Engineer: The target is translation initiation factor IF-3 from Mycoplasmopsis, possibly just one domain of it: MDYGKFKYDRKKKQKEIKEKQTNVQNREVRLTPLIGENDLMVKSKKAREFLLKGDRIKVSLKLRGREIGRKDLGLATLEKFFKTLEDIAEITKEAKLVNDRFLDMNLQPNKQKIAKYLKELNSDKQKEAKEGENNAKDEN

The starting nanobody, numbered sequentially, is: DVQLVESGGGLVQPGGSLRLSCAASESTFSNYNMAWYRQGPGEQRELVAVIFPDGDTIYADSVKGRFTISRDNAKNMVYLLMSNLRPEDTAVYYCNRLFGKPWGQGTQVTVSS

Folding the sequences together gives this model.
Amino acid sequence: MDYGKFKYDRKKKQKEIKEKQTNVQNREVRLTPLIGENDLMVKSKKAREFLLKGDRIKVSLKLRGREIGRKDLGLATLEKFFKTLEDIAEITKEAKLVNDRFLDMNLQPNKQKIAKYLKELNSDKQKEAKEGENNAKDEN
Amino acid sequence: DVQLVESGGGLVQPGGSLRLSCAASESTFSNYNMAWYRQGPGEQRELVAVIFPDGDTIYADSVKGRFTISRDNAKNMVYLLMSNLRPEDTAVYYCNRLFGKPWGQGTQVTVSS
């Protein structure tokens, strides 16, 4: 039962990656230094979907007003965003300060990291299924 | 797998100065954004300073005007000149490519009377 879903999920993800590798799109994700945690994770989730499809991403962090004097906050946010995707992506253009107003960085999917991610996803599913079964048995 | 070796830490009094050094293993160093990070007791690692390939720099607000990052691409070296040191600057200092890993052992800086 769990075996059939595992094959379906793995096959579905591999198919999505392969299809996007043949029709790569360039996406843009826009950030601000003081973006809230929830909004950052929403953008990260969307970026992850694009990367798993094989798309490339430009991450553009805009500095406004007083933020131009606090570029370090911009870099911290950019790093936090990248770290949420580091398991499947790699930097192709390092962070660069543009016109004193943008911190831009480019990402692309990394095939070796994605392969490892898919293996770990399978292993985590097996552990969670075992823990769930044991807990349900104990309660019942 | 870039190897980075930090050195130059030590015990200094408040108001004192230190120069940290970072030796990078080979080759692509000159093309990378290089950074110093630090981690104080019980704290998360934080960015201190960045130097870009073109020489532009970005500093954490807490160290602006007191710390200077520099690089010598011919020697694959990054430096952090720390002046007017304060007790809150006490930390293990790490050198790395901006957003990079893994981390070296770092070099301990302790600012105490």

Analyst: All structures and binding outcomes here are computed predictions, not assay results.

Engineer: After I58->H in CDR2, is the nanobody predicted to bind more or less avidly?

Analyst: Far less avidly, it seems. Its I58 packs against the target's helical K71, D72 and L75, whereas the variant has no reliable pose. A polar ring probably fits poorly against leucine and the lysine's hydrocarbon stem.

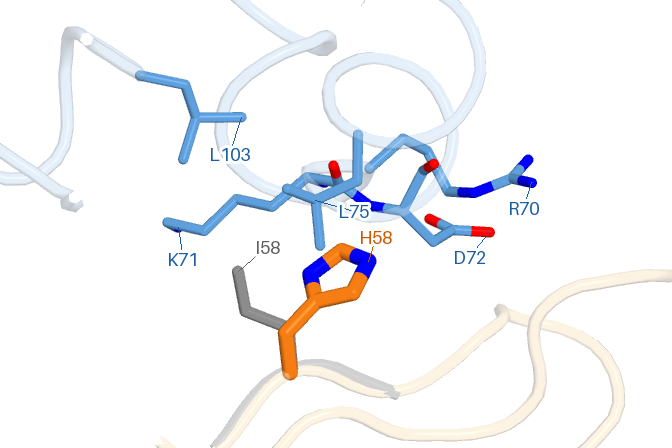
I58->H overlaid on the earlier pose near target K71, D72 and L75, with the old side chain gray, the new orange and target residues blue. Only one of the repeated predictions is pictured each time, with dashes for its possible hydrogen bonds; the text goes by what most predictions agree on, which may be fewer bonds.

Engineer: Would it bind better or worse with Y32->W in CDR1 and R97->L in CDR3?

Analyst: Much worse, the model suggests. The binder's Y32 only grazes target E94, while its R97 forms a salt bridge there. The variant cannot be placed confidently. Losing that charge pair is a plausible cause, but the substitutions aren't separated.

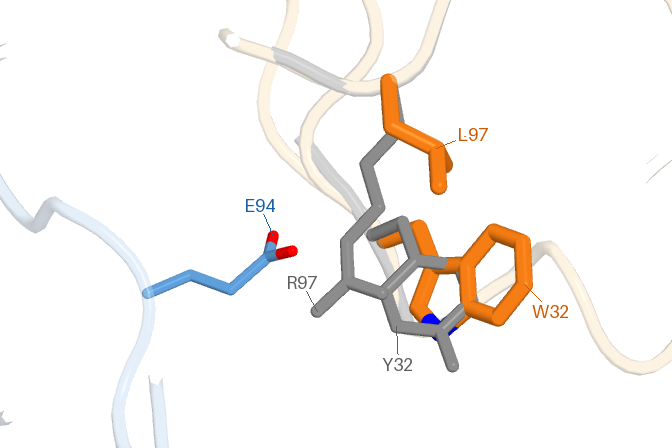
Y32->W and R97->L overlaid on the earlier pose, with target E94.

Engineer: In the model, do Y59->R in CDR2 and F99->R in CDR3 tighten or loosen the complex?

Analyst: They loosen it greatly. Y59 merely brushes target D72, but F99 nestles against target L78, E79, I91 and M105, and its backbone hydrogen-bonds to K83. No dependable pose remains, perhaps because that largely hydrophobic patch resists a charge.

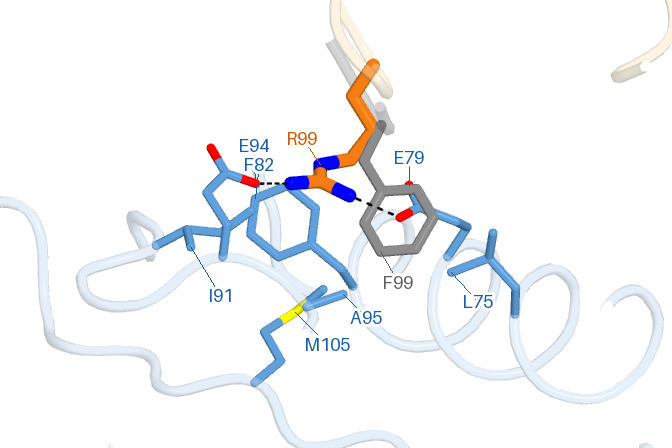
F99->R with target E79, F82, I91 and M105.

Engineer: Claim: F52->T in CDR2 with F99->L beats the working design, still our starting sequence. Agree or disagree?

Analyst: Disagree; predicted binding is far worse. F52 only skims target A95, K96 and L97, and the variant's placement is uncertain. Leucine keeps position 99 hydrophobic but may miss the ring's broad packing, though either substitution could be responsible.

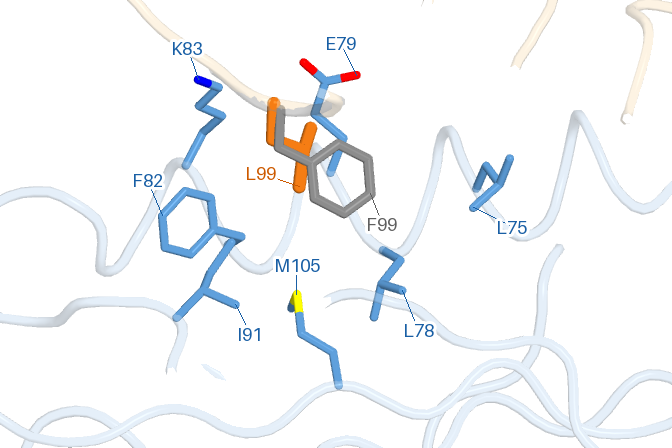
F99->L overlaid on the earlier pose, with target L78, E79, I91 and M105.

Engineer: After I58->Y and F99->V, is binding more or less avid?

Analyst: Far less, by prediction, with no trustworthy pose. Tyrosine may be too bulky against target K71, D72 and L75, and valine too short to span L78, I91 and M105. Their effects can't be disentangled.

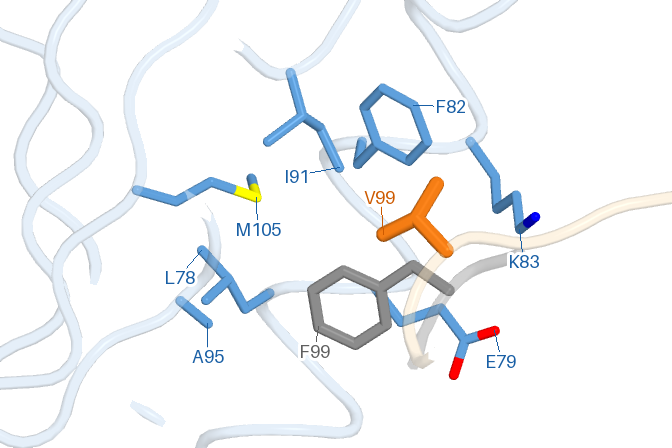
F99->V overlaid on the earlier pose, with target L78, I91 and M105.

Engineer: Would the nanobody bind better or worse after L98->H and K101->E, both in CDR3?

Analyst: Much worse, as computed. H98 packs on target L75, which leucine hardly reaches, but the binder's N33 stops packing on target E94. Meanwhile K101's salt bridge with target E86 gives way to two neighbouring negative charges. Repulsion may contribute, despite E101's new bridge to target K113.

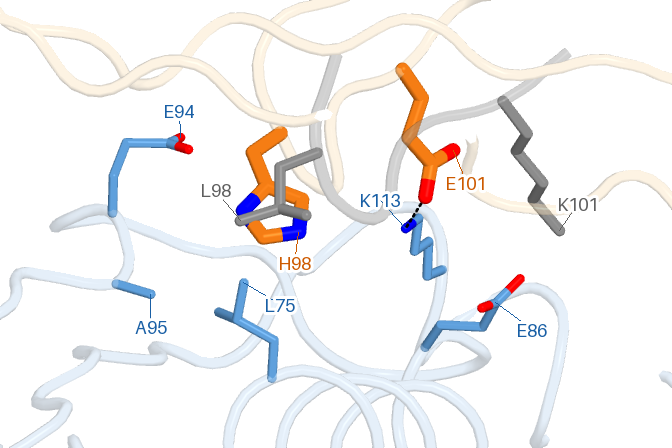
L98->H and K101->E with target L75, E86, E94 and K113.

Engineer: Does K101->R tighten or loosen the modelled complex?

Analyst: It tightens it. Arginine keeps the packing and salt bridge with E86, in a target loop, although it approaches the target's positive K83. Its broader charged group may engage the glutamate better, but the contacts alone don't explain the gain. The working design now carries R101.

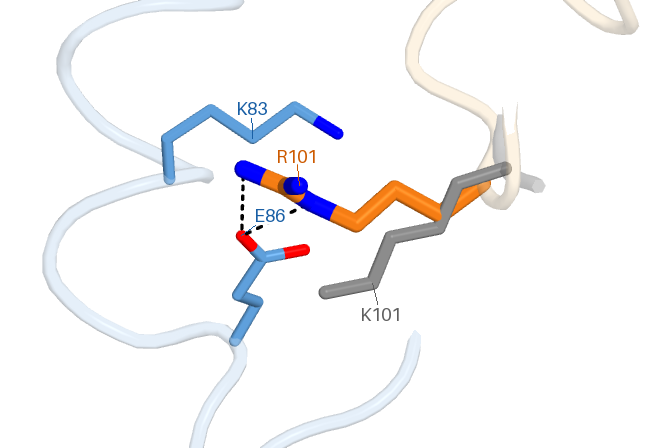
K101->R with target K83 and E86.

Engineer: Claim: N33->L in CDR1 with V50->T in CDR2 improves on the working design. Agree?

Analyst: Disagree; it is expected to bind far worse. N33 hydrogen-bonds to target E94 through its own backbone, and also to target A95's backbone. L33 retains a backbone bond to A95 but packs on target L75, A95, K96 and L103. T50 scarcely reaches L75, where valine packs.

The pose shifts. The binder's N31, Y32 and F52 gain contacts, while its framework L47, D61 and K64 lose their hold on target L75, R70 and G69, respectively. The new contacts apparently don't compensate.

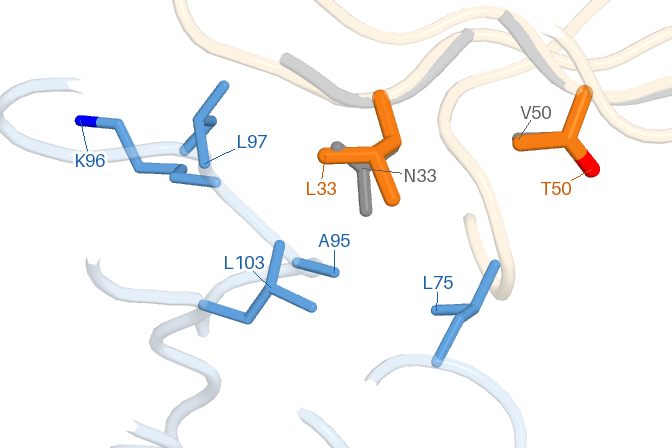
N33->L and V50->T, with the old binder overlaid on the new pose, near target L75, A95, K96 and L103.

Engineer: After N33->R and F99->W, does it bind more or less avidly?

Analyst: Far less avidly, the prediction says, and no convincing pose emerges. In the working design, N33 sits against target E94 and A95, and F99 reaches target L75 as well as its usual patch. Either larger replacement might crowd its site.

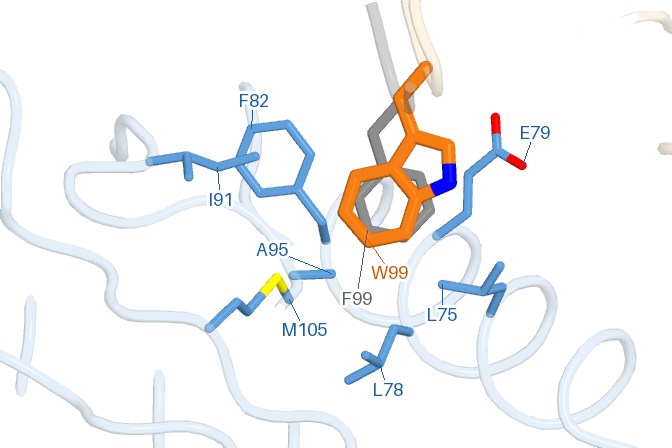
F99->W with target L75, L78, I91 and M105.

Engineer: Would it bind better or worse with Y59->R alone?

Analyst: Neither; predicted binding is similar, so Y59 stays. Both side chains only brush target D72. This suggests that F99->R causes the loss when the two are paired, although that step lacks R101.

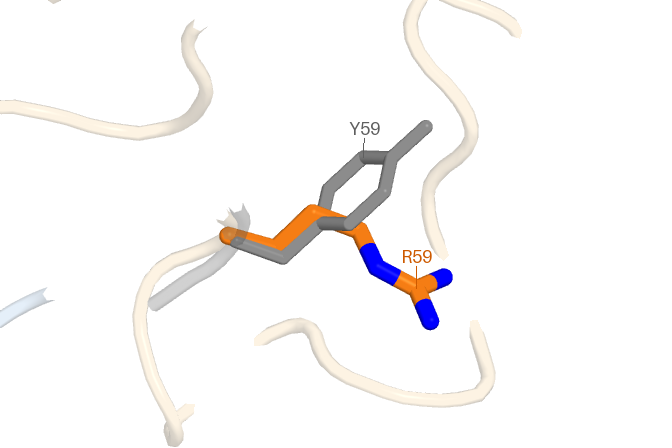
Y59->R, with no target residue close enough to draw.

Engineer: In the model, does N31->F in CDR1 tighten or loosen the complex?

Analyst: It loosens it. Old and new side chains both just graze target E94, but the binder's F99 loses its packing on target L75 and its backbone bond to K83. The effect may be indirect; the local contacts don't explain it.

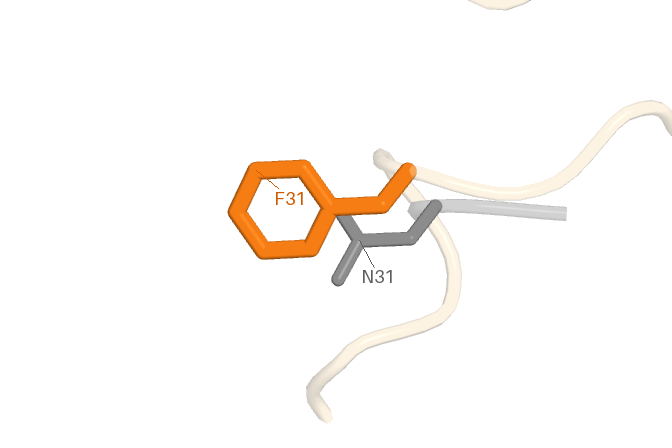
N31->F, with no target residue near enough to show.

Engineer: Claim: D56->Q in CDR2 with G100->R in CDR3 beats the working design. Agree?

Analyst: Agree, it is predicted to bind better. D56 has no lasting contact, and Q56 only skims target L97. Where G100 grazes target K83, R100 packs on the target's strand residue I91 and forms a salt bridge with E94, though F99 leaves target L75. Arginine's long stem and charged tip look well matched here, but neither substitution can take sole credit. Both join the working design.

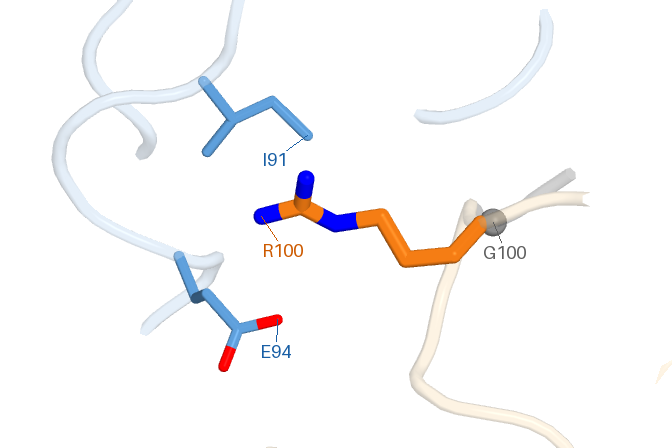
G100->R with target I91 and E94.

Engineer: After S30->G in CDR1, is binding more or less avid?

Analyst: Apparently neither; computed binding is about unchanged. Neither residue makes persistent contact with the target. The binder's framework Y37 stops packing on target E79, at no evident cost. S30 stays.

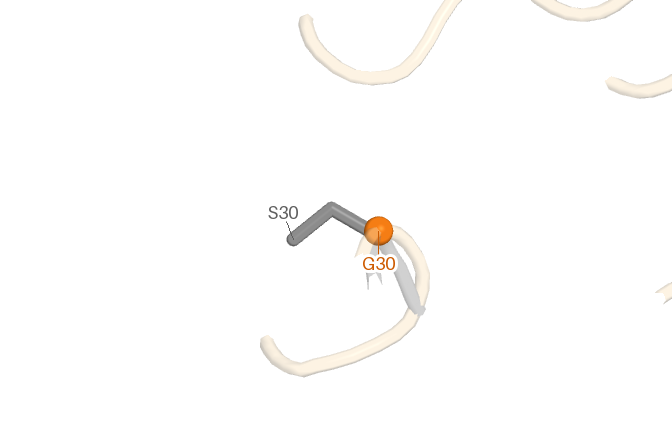
S30->G, with no target residue close enough to appear.

Engineer: Would the nanobody bind better or worse after F99->K?

Analyst: Far worse, according to the model. Lysine keeps only the packing on target E79, giving up L78, I91, M105 and the backbone bond to K83. The pose moves, and the binder's N33, Y37 and L47 lose their packing on target E94, E79 and L75, respectively. This lone substitution supports the idea that the phenyl ring anchors the interface.

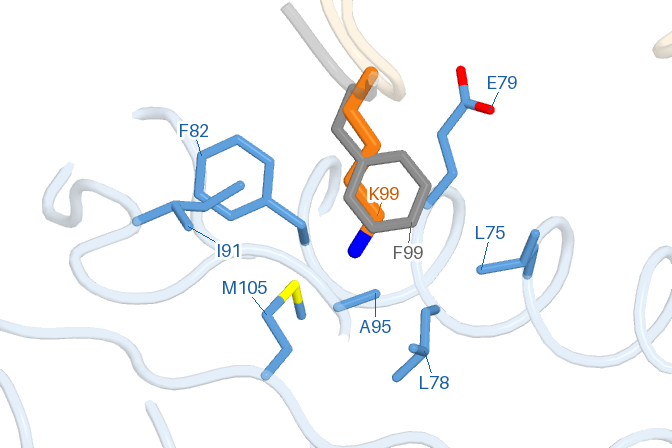
F99->K with target L78, E79, I91 and M105.

Engineer: Does R100->K tighten or loosen the modelled complex?

Analyst: Neither; it is about the same, so R100 stays. Lysine makes no stable contact, losing both target I91 and the bridge to E94. Those contacts therefore seem dispensable, and the earlier gain may instead reflect added positive charge, replacing glycine, or D56->Q.

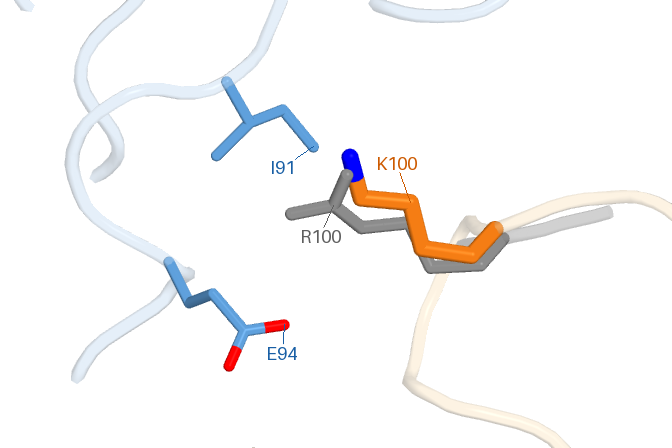
R100->K with target I91 and E94.

Engineer: Which design is best overall?

Analyst: The one carrying D56->Q, G100->R and K101->R, with a confidently modelled interface and far better predicted binding than the start: DVQLVESGGGLVQPGGSLRLSCAASESTFSNYNMAWYRQGPGEQRELVAVIFPDGQTIYADSVKGRFTISRDNAKNMVYLLMSNLRPEDTAVYYCNRLFRRPWGQGTQVTVSS

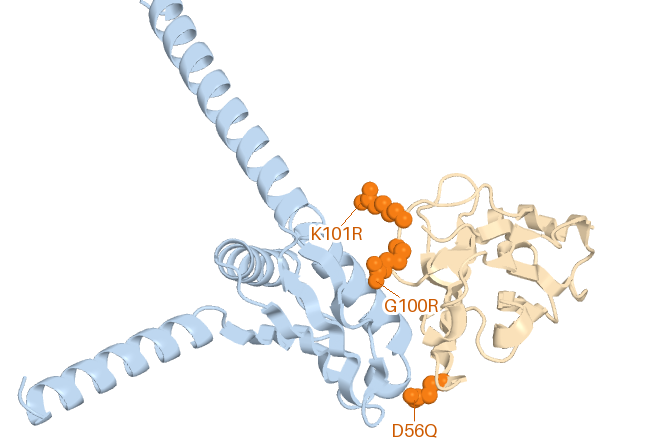
The whole final complex, with the target pale blue, the binder pale orange and side chains that differ from the start as orange spheres.

Engineer: What does this target want from a binder?

Analyst: The predictions favor phenylalanine at binder position 99, against target L78, E79, I91 and M105. They also favor compact hydrophobic side chains around target L75, supplied by L47, V50 and I58, and a small polar N33 beside target E94 and A95. The binder's Y37, D61 and K64 add contacts with target E79, R70 and G69, respectively.

Positive CDR3 residues suit the target's acidic loop positions: R97 pairs with E94, and arginine outperforms lysine at 101, facing E86. Either arginine or lysine serves at 100, and binder positions 30 and 59 tolerate the changes tried.

The predictions argue against lysine at 99, histidine at 58 and phenylalanine at 31. Other replacements of F99, replacing N33 or R97, and an acid at 101 also look unfavorable, though that evidence comes only from paired substitutions.